Engineer: How does a binder cover an exposed hydrophobic patch when acidic side chains line its rim? That is the problem posed by this site on acyl carrier protein from Mycobacteriaceae.

The target is: MPSSPSTVSTTLLSILRDDLNIDLTRVTPDARLVDDVGLDSVAFAVGMVAIEERLGVALSEEELLTCDTVGELEAAIAAKYRDE

The starting minibinder is: MNDFVKLMLRRLIRIARIIFLFYTIEPKKKKDSGDPKDVLREAREELEDLYDEAADEREEAEDNDDDDAVEDYEEILDQIEELIDTIDELMNS

Analyst: Every structure and binding outcome here comes from a computational prediction, not a measurement. The binder lays its first helix across target Phe44, Ala45, Val46, Met48, Val49 and Leu65, with arginines reaching target Glu52, Glu61 and Glu62. From its third helix, Gln79 meets target Asp40 and Ser41.

Engineer: In the binder's first helix, Leu12 rests on target Ser41 and Leu21 on target Val49, while Ile25, in the following loop, grazes target Glu53. What does Leu12Ala + Leu21Phe + Ile25Met do?

Analyst: It ranks far lower than the start, with no reliable placement on the target. Lost bulk at position 12 or crowding at 21 could be responsible, but the swaps cannot be separated.

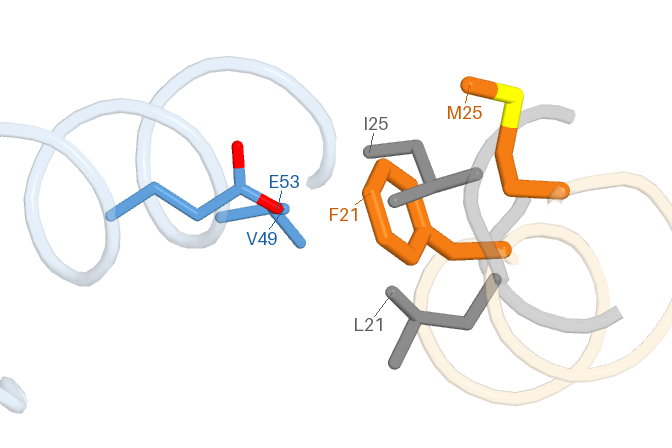
Leu21Phe + Ile25Met is overlaid on the earlier pose near target Val49 and Glu53, with old side chains gray, new ones orange and target residues blue. Each close-up shows one of several predicted models, with close polar atoms joined by dashes; the text counts only contacts that most of the models share.

Engineer: What about Leu9Met + Arg10Tyr + Ile13Lys + Leu21Glu? Leu9 touches target Leu65, Arg10 forms a salt bridge with target Glu62, and Ile13 sits among target Ser41, Phe44, Ala45, Glu61 and Leu65.

Analyst: The modelled interaction gets much weaker, and the binder's position becomes uncertain. Putting charges at 13 and 21, against largely nonpolar surface, is a plausible cost.

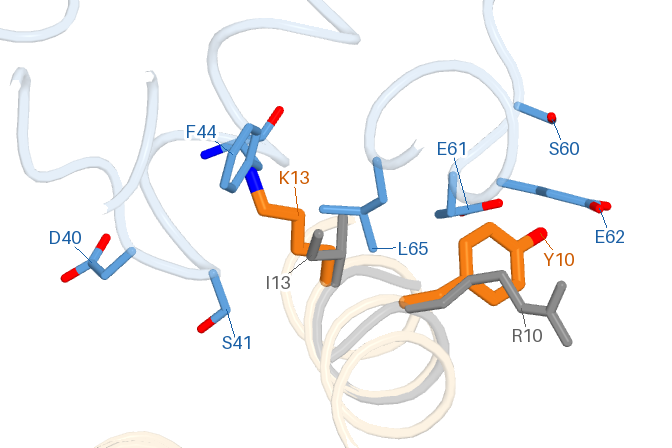
Ile13Lys + Arg10Tyr is overlaid on the earlier pose near target Phe44, Glu61, Glu62 and Leu65.

Engineer: Take Leu9Tyr + Arg10His + Ile25Leu + Leu83Ser. Leu83, in the third helix, only brushes target Ser41 and Val42.

Analyst: This candidate comes out far behind in the prediction. Tyr9 reaches target Phe44 and Leu65, and His10 lies against target Glu61, Glu62 and Leu65 without a salt bridge. Leu25 and Ser83 make no lasting target contact. The rings may fit poorly, or serine may loosen the binder's own packing.

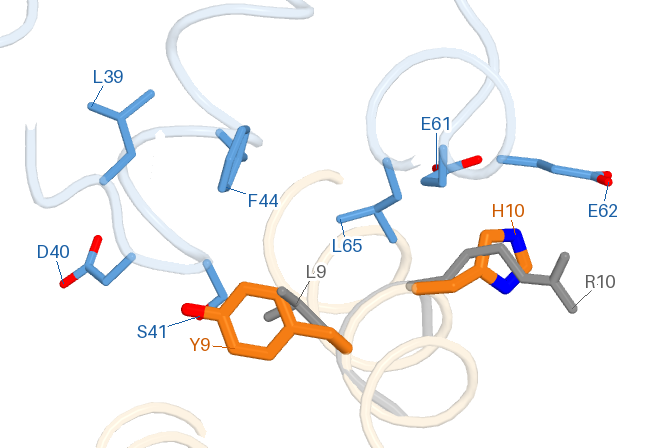
Arg10His + Leu9Tyr is shown with target Phe44, Glu61, Glu62 and Leu65.

Engineer: Binder Arg17 lies over target Met48 and Val49 and pairs with target Glu52 and Glu61, while Lys6 skims target Leu65. How does Lys6Leu + Leu9Phe + Arg17Met fare?

Analyst: It is predicted to be strongly deleterious, and no dependable complex emerges. Methionine cannot form arginine's salt bridges, and removing two positive charges probably suits this acidic target poorly, though Phe9 may contribute.

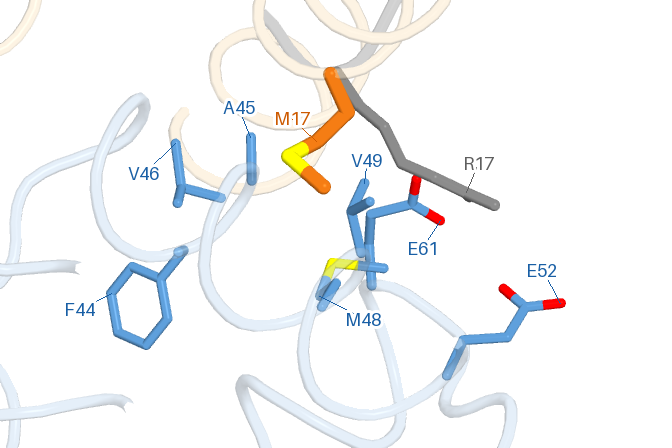
Arg17Met is overlaid on the earlier pose near target Met48, Val49, Glu52 and Glu61.

Engineer: And Leu12Phe + Leu21Ile, replacing the leucines that meet target Ser41 and Val49?

Analyst: That ranks far lower, without a settled binding position. Both replacements are hydrophobic, so shape is the likelier issue: phenylalanine is bulkier, and isoleucine branches close to the helix backbone.

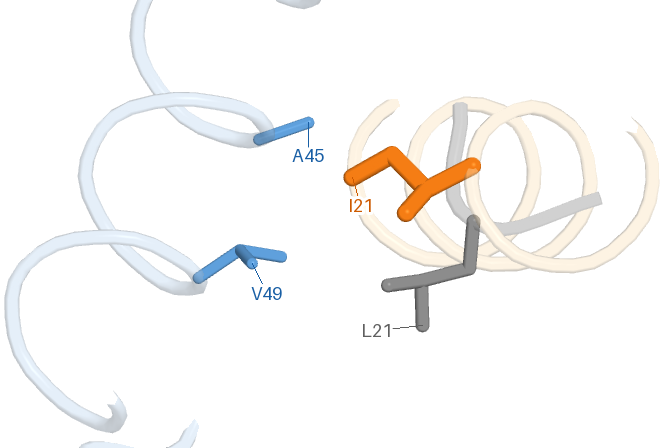
Leu21Ile is overlaid on the earlier pose near target Ala45 and Val49.

Engineer: Binder Phe20, in the first helix, covers target Val46 and Val49. What happens with Phe20Asn + Ile25Glu?

Analyst: The pair is predicted to be very harmful, leaving no trustworthy contacts to inspect. Asparagine probably covers the valines poorly, and Glu25 might be repelled by target Glu53.

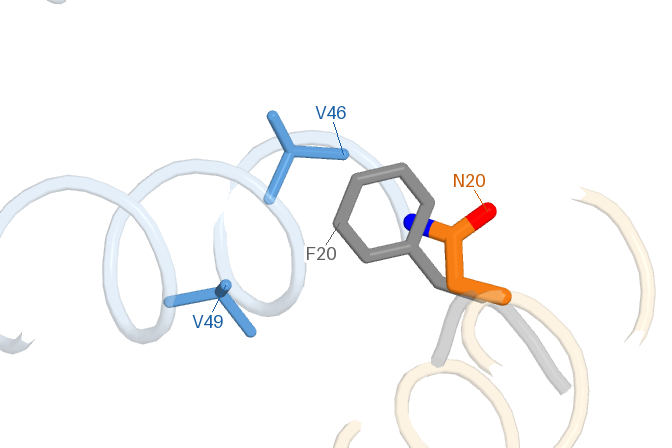
Phe20Asn is overlaid on the earlier pose near target Val46 and Val49.

Engineer: Consider Met1Trp + Ile13Met + Ala16Gln + Gln79Ser. Besides the central Ile13, this changes Met1, which grazes target Val34, and Ala16, close to target Ser41, Val42 and Ala45. Gln79 hydrogen-bonds to the backbone and side chain of target Ser41.

Analyst: The candidate falls far behind in the prediction, and its docking is uncertain. Serine may be too short to keep those hydrogen bonds, and glutamine may be too large for position 16.

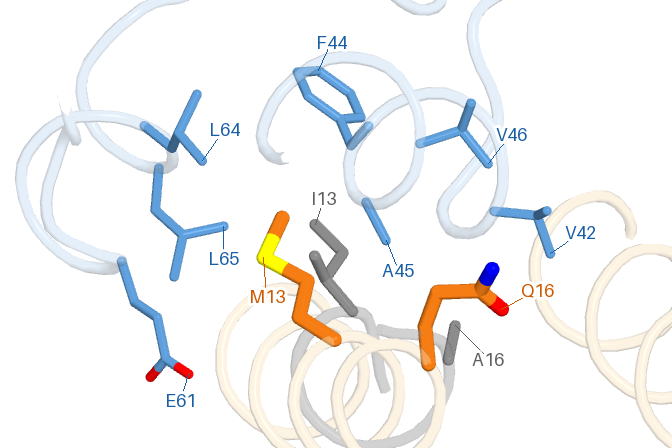
Ile13Met + Ala16Gln is shown with target Val42, Phe44, Ala45 and Leu65.

Engineer: What of Phe20Tyr + Asn92Ala? Phe20 is the ring over the target's valines, and Asn92, in the third helix, has no regular target contact.

Analyst: This ranks higher and becomes the current lead. Tyr20 still covers target Val46 and Val49, and Ala92 stays off the interface. Binder Ala16 settles against target Ser41, Leu21 eases away from target Val49, and binder Asp72 comes near the like-charged target Asp35. Keeping the ring probably preserves the packing, but these contacts do not explain the gain or assign it to either swap.

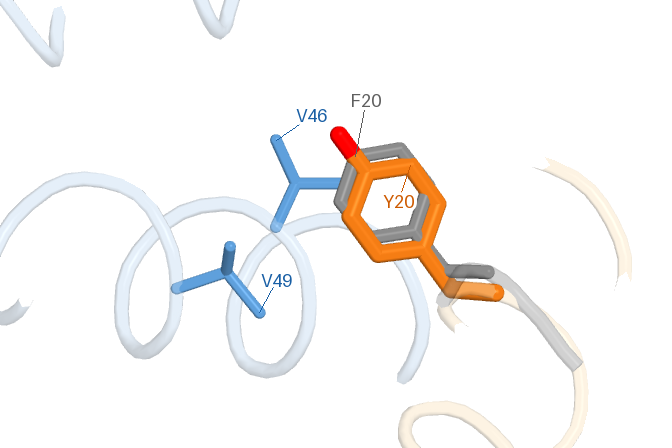
Phe20Tyr is shown with target Val46 and Val49.

Engineer: In that lead, Arg10 touches target Glu61 and Leu65 and pairs with target Glu62, and Gln79 still holds target Ser41. What does Arg10Glu + Gln79Leu do?

Analyst: The modelled interaction gets far weaker, with no clear arrangement of the two chains. Glu10 would face two target glutamates, and leucine's side chain cannot hydrogen-bond. Either could account for it.

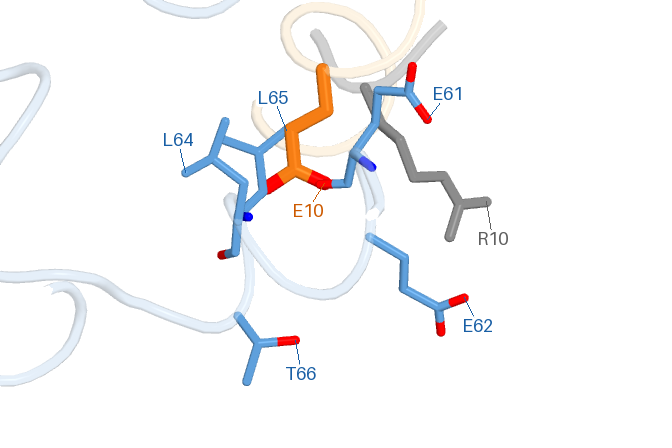
Arg10Glu is overlaid on the earlier pose near target Glu61, Glu62 and Leu65.

Engineer: How about Arg14Trp + Arg17Lys + Gln79Phe? In the current lead, Arg14 leans on target Glu61 and Arg17 on target Met48.

Analyst: These swaps are predicted to be highly deleterious, and the binder cannot be placed with confidence. Likely costs include losing a positive charge beside target Glu61 and the hydrogen bonds to target Ser41. Whether lysine alone could serve at 17 remains open.

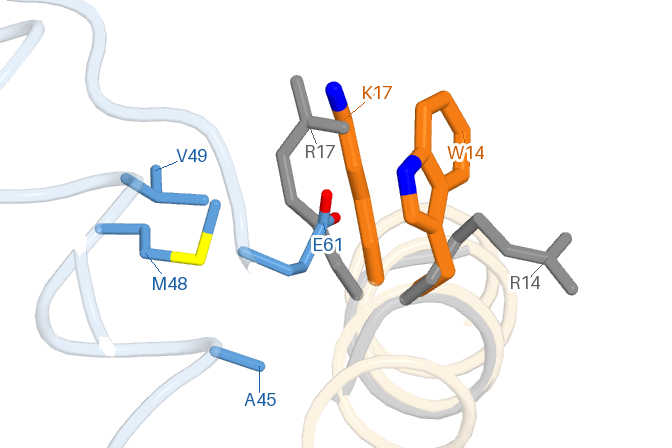
Arg17Lys + Arg14Trp is overlaid on the earlier pose near target Met48, Val49 and Glu61.

Engineer: Suppose the lead takes just Leu9Tyr + Arg10His, where leucine meets target Leu65 and arginine pairs with target Glu62.

Analyst: It ranks much lower. Tyr9 keeps the contact with target Leu65, while His10 touches target Glu61 and Glu62 but gives up the salt bridge and its own contact with Leu65. This pair is enough for a large predicted loss, perhaps because rings fit here less well than aliphatic chains.

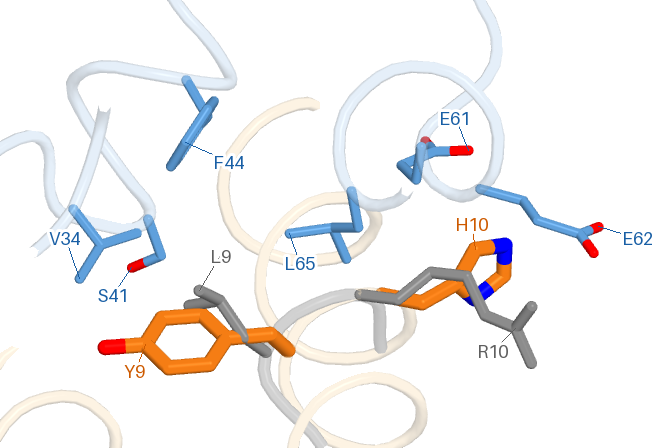
Arg10His + Leu9Tyr is shown with target Phe44, Glu61, Glu62 and Leu65.

Engineer: And Arg10Met + Lys30Thr + Asp85Ala? It replaces that same arginine, plus a loop residue and a third-helix residue that make no steady target contact.

Analyst: The combination is predicted to be neutral, so the lead stays. Met10 lies against target Glu61, Glu62 and Leu65, and binder Asp72 is no longer near target Asp35. The salt bridge appears dispensable when a flexible nonpolar chain covers the same surface, although the other swaps could mask a cost.

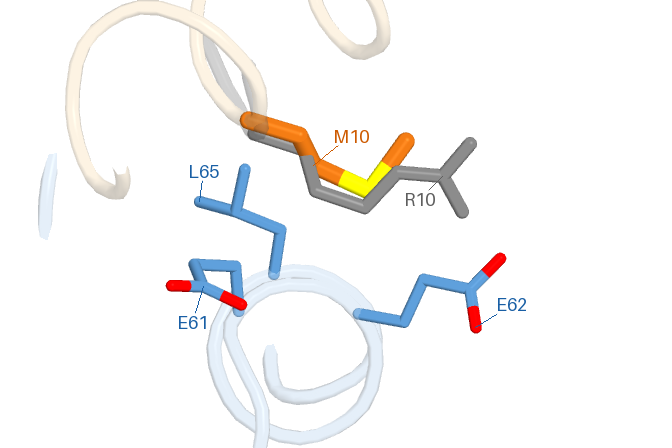
Arg10Met is shown with target Glu61, Glu62 and Leu65.

Engineer: In the lead, Met1 rests on target Val34 and Leu21 only just reaches target Val49. What comes of Met1Glu + Arg10Pro + Leu21Ile?

Analyst: It comes out far behind in the prediction, lacking any well-defined complex. Proline is a natural suspect, since it breaks backbone hydrogen bonding within the main contact helix, but it is not tested alone.

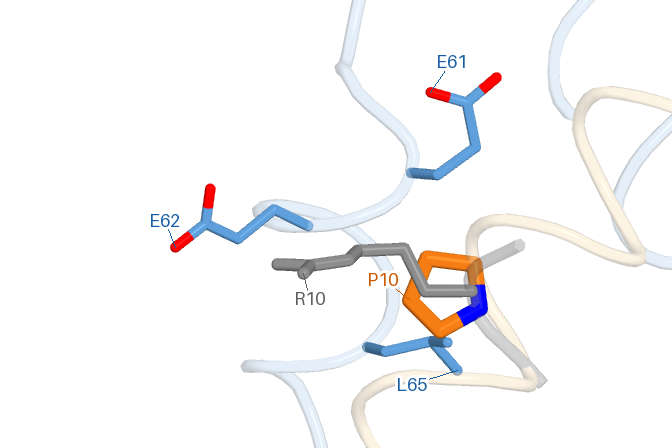
Arg10Pro is overlaid on the earlier pose near target Glu61, Glu62 and Leu65.

Engineer: Take Arg10Met + Ile13Thr + Glu46Asp. Ile13 now touches target Ser41, Phe44, Glu61 and Leu65, while binder Glu46, in the second helix, is off the interface.

Analyst: This candidate comes out ahead in the prediction, and all three swaps join the lead. Met10 keeps arginine's neighbors, Thr13 touches target Phe44 and Glu61, and Asp46 stays clear. Binder Arg17 regains a salt bridge with target Glu52. Since Met10 also appears in a neutral candidate, the smaller, more polar threonine may be helping where nonpolar and acidic surfaces meet, though Asp46 cannot be excluded.

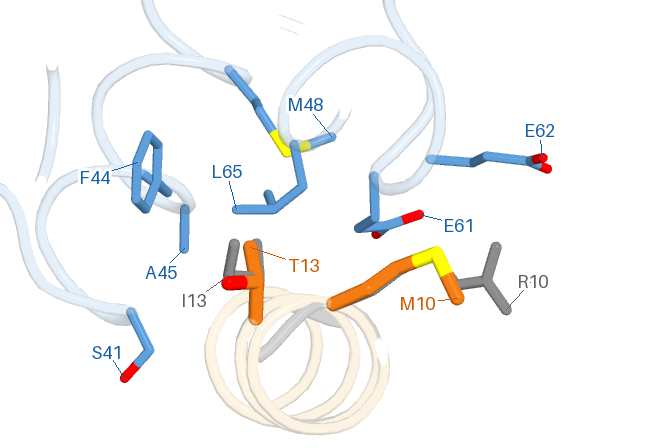
Ile13Thr + Arg10Met is shown with target Phe44, Ala45, Glu61, Glu62 and Leu65.

Engineer: What about Asp3Pro + Ile19Gln + Asn64Ala + Ser93Gln? None of the old residues has a steady hold on the target.

Analyst: The set is predicted to be very harmful, and the binding position becomes unreliable. Target contacts do not explain this. Pro3 and Gln19 both fall in the first helix and might disturb its shape or its packing within the binder.

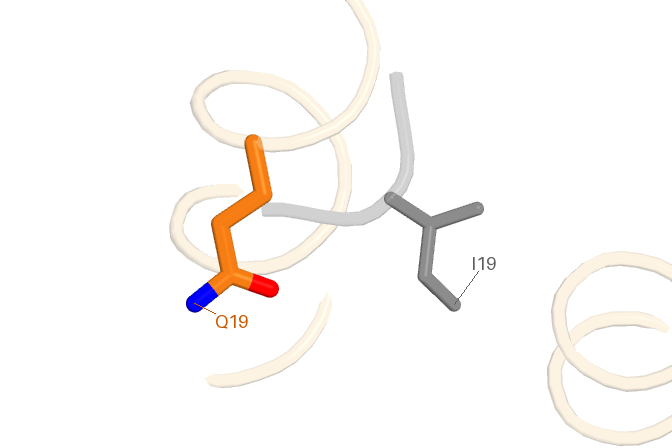
Ile19Gln is overlaid on the earlier pose, with no target residue near enough to draw.

Engineer: And Met10Ile + Glu62Arg + Asp63Arg + Met91Leu? Met10 lies on target Glu61, Glu62 and Leu65. The binder's own Glu62 and Asp63, in the second helix, and Met91, in the third, are off the interface.

Analyst: The modelled interaction gets stronger, making this the current lead. Ile10 touches the same target residues, and the other three form no lasting target contacts. Isoleucine may fit more snugly, or exchanging two acids for arginines may reduce long-range repulsion from the acidic target. The contacts cannot decide between these.

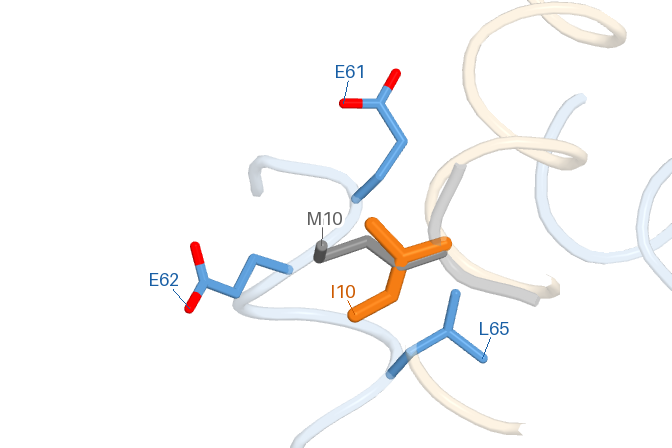
Met10Ile is shown with target Glu61, Glu62 and Leu65.

Engineer: Which design stands highest overall?

Analyst: That one, which ranks far higher than the start and has a confidently predicted interface. It carries Arg10Ile + Ile13Thr + Phe20Tyr + Glu46Asp + Glu62Arg + Asp63Arg + Met91Leu + Asn92Ala.

Its sequence is: MNDFVKLMLIRLTRIARIIYLFYTIEPKKKKDSGDPKDVLREAREDLEDLYDEAADEREEARRNDDDDAVEDYEEILDQIEELIDTIDELLAS

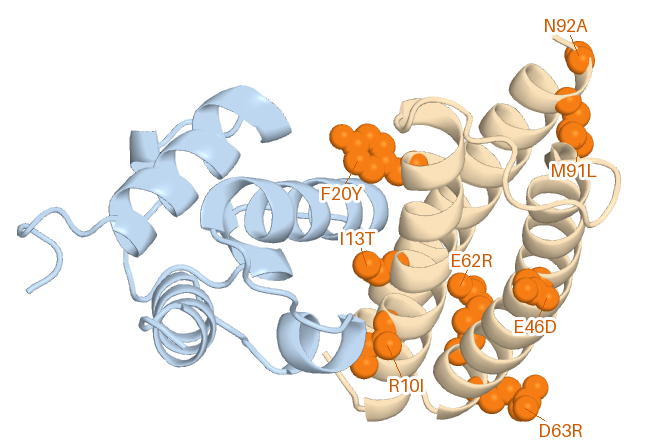
The final complex shows the target in pale blue and the binder in pale orange, with side chains changed from the start as orange spheres.

Engineer: So what does this target want from a binder?

Analyst: The predictions favor an intact first helix with aliphatic side chains at 9 and 10 against target Leu65, leucine at 12 beside target Ser41, and a compact residue such as threonine at 13 by target Phe44 and Glu61. They favor keeping Arg14 against target Glu61 and Arg17 across target Met48, paired with target Glu52 and Glu61. An aromatic ring at 20 covers target Val46 and Val49, helped by Leu21, while binder Gln79 supplies hydrogen bonds to target Ser41. A less negative binder surface may also help.

The predictions disfavor candidates with rings at 9 or 10, glutamate or proline at 10, charges at 13 and 21, a small polar residue at 20, or replacements for Leu12, Arg17 or Gln79. Even changes away from the interface can be costly. Because every candidate combines swaps, each single-position preference remains an inference.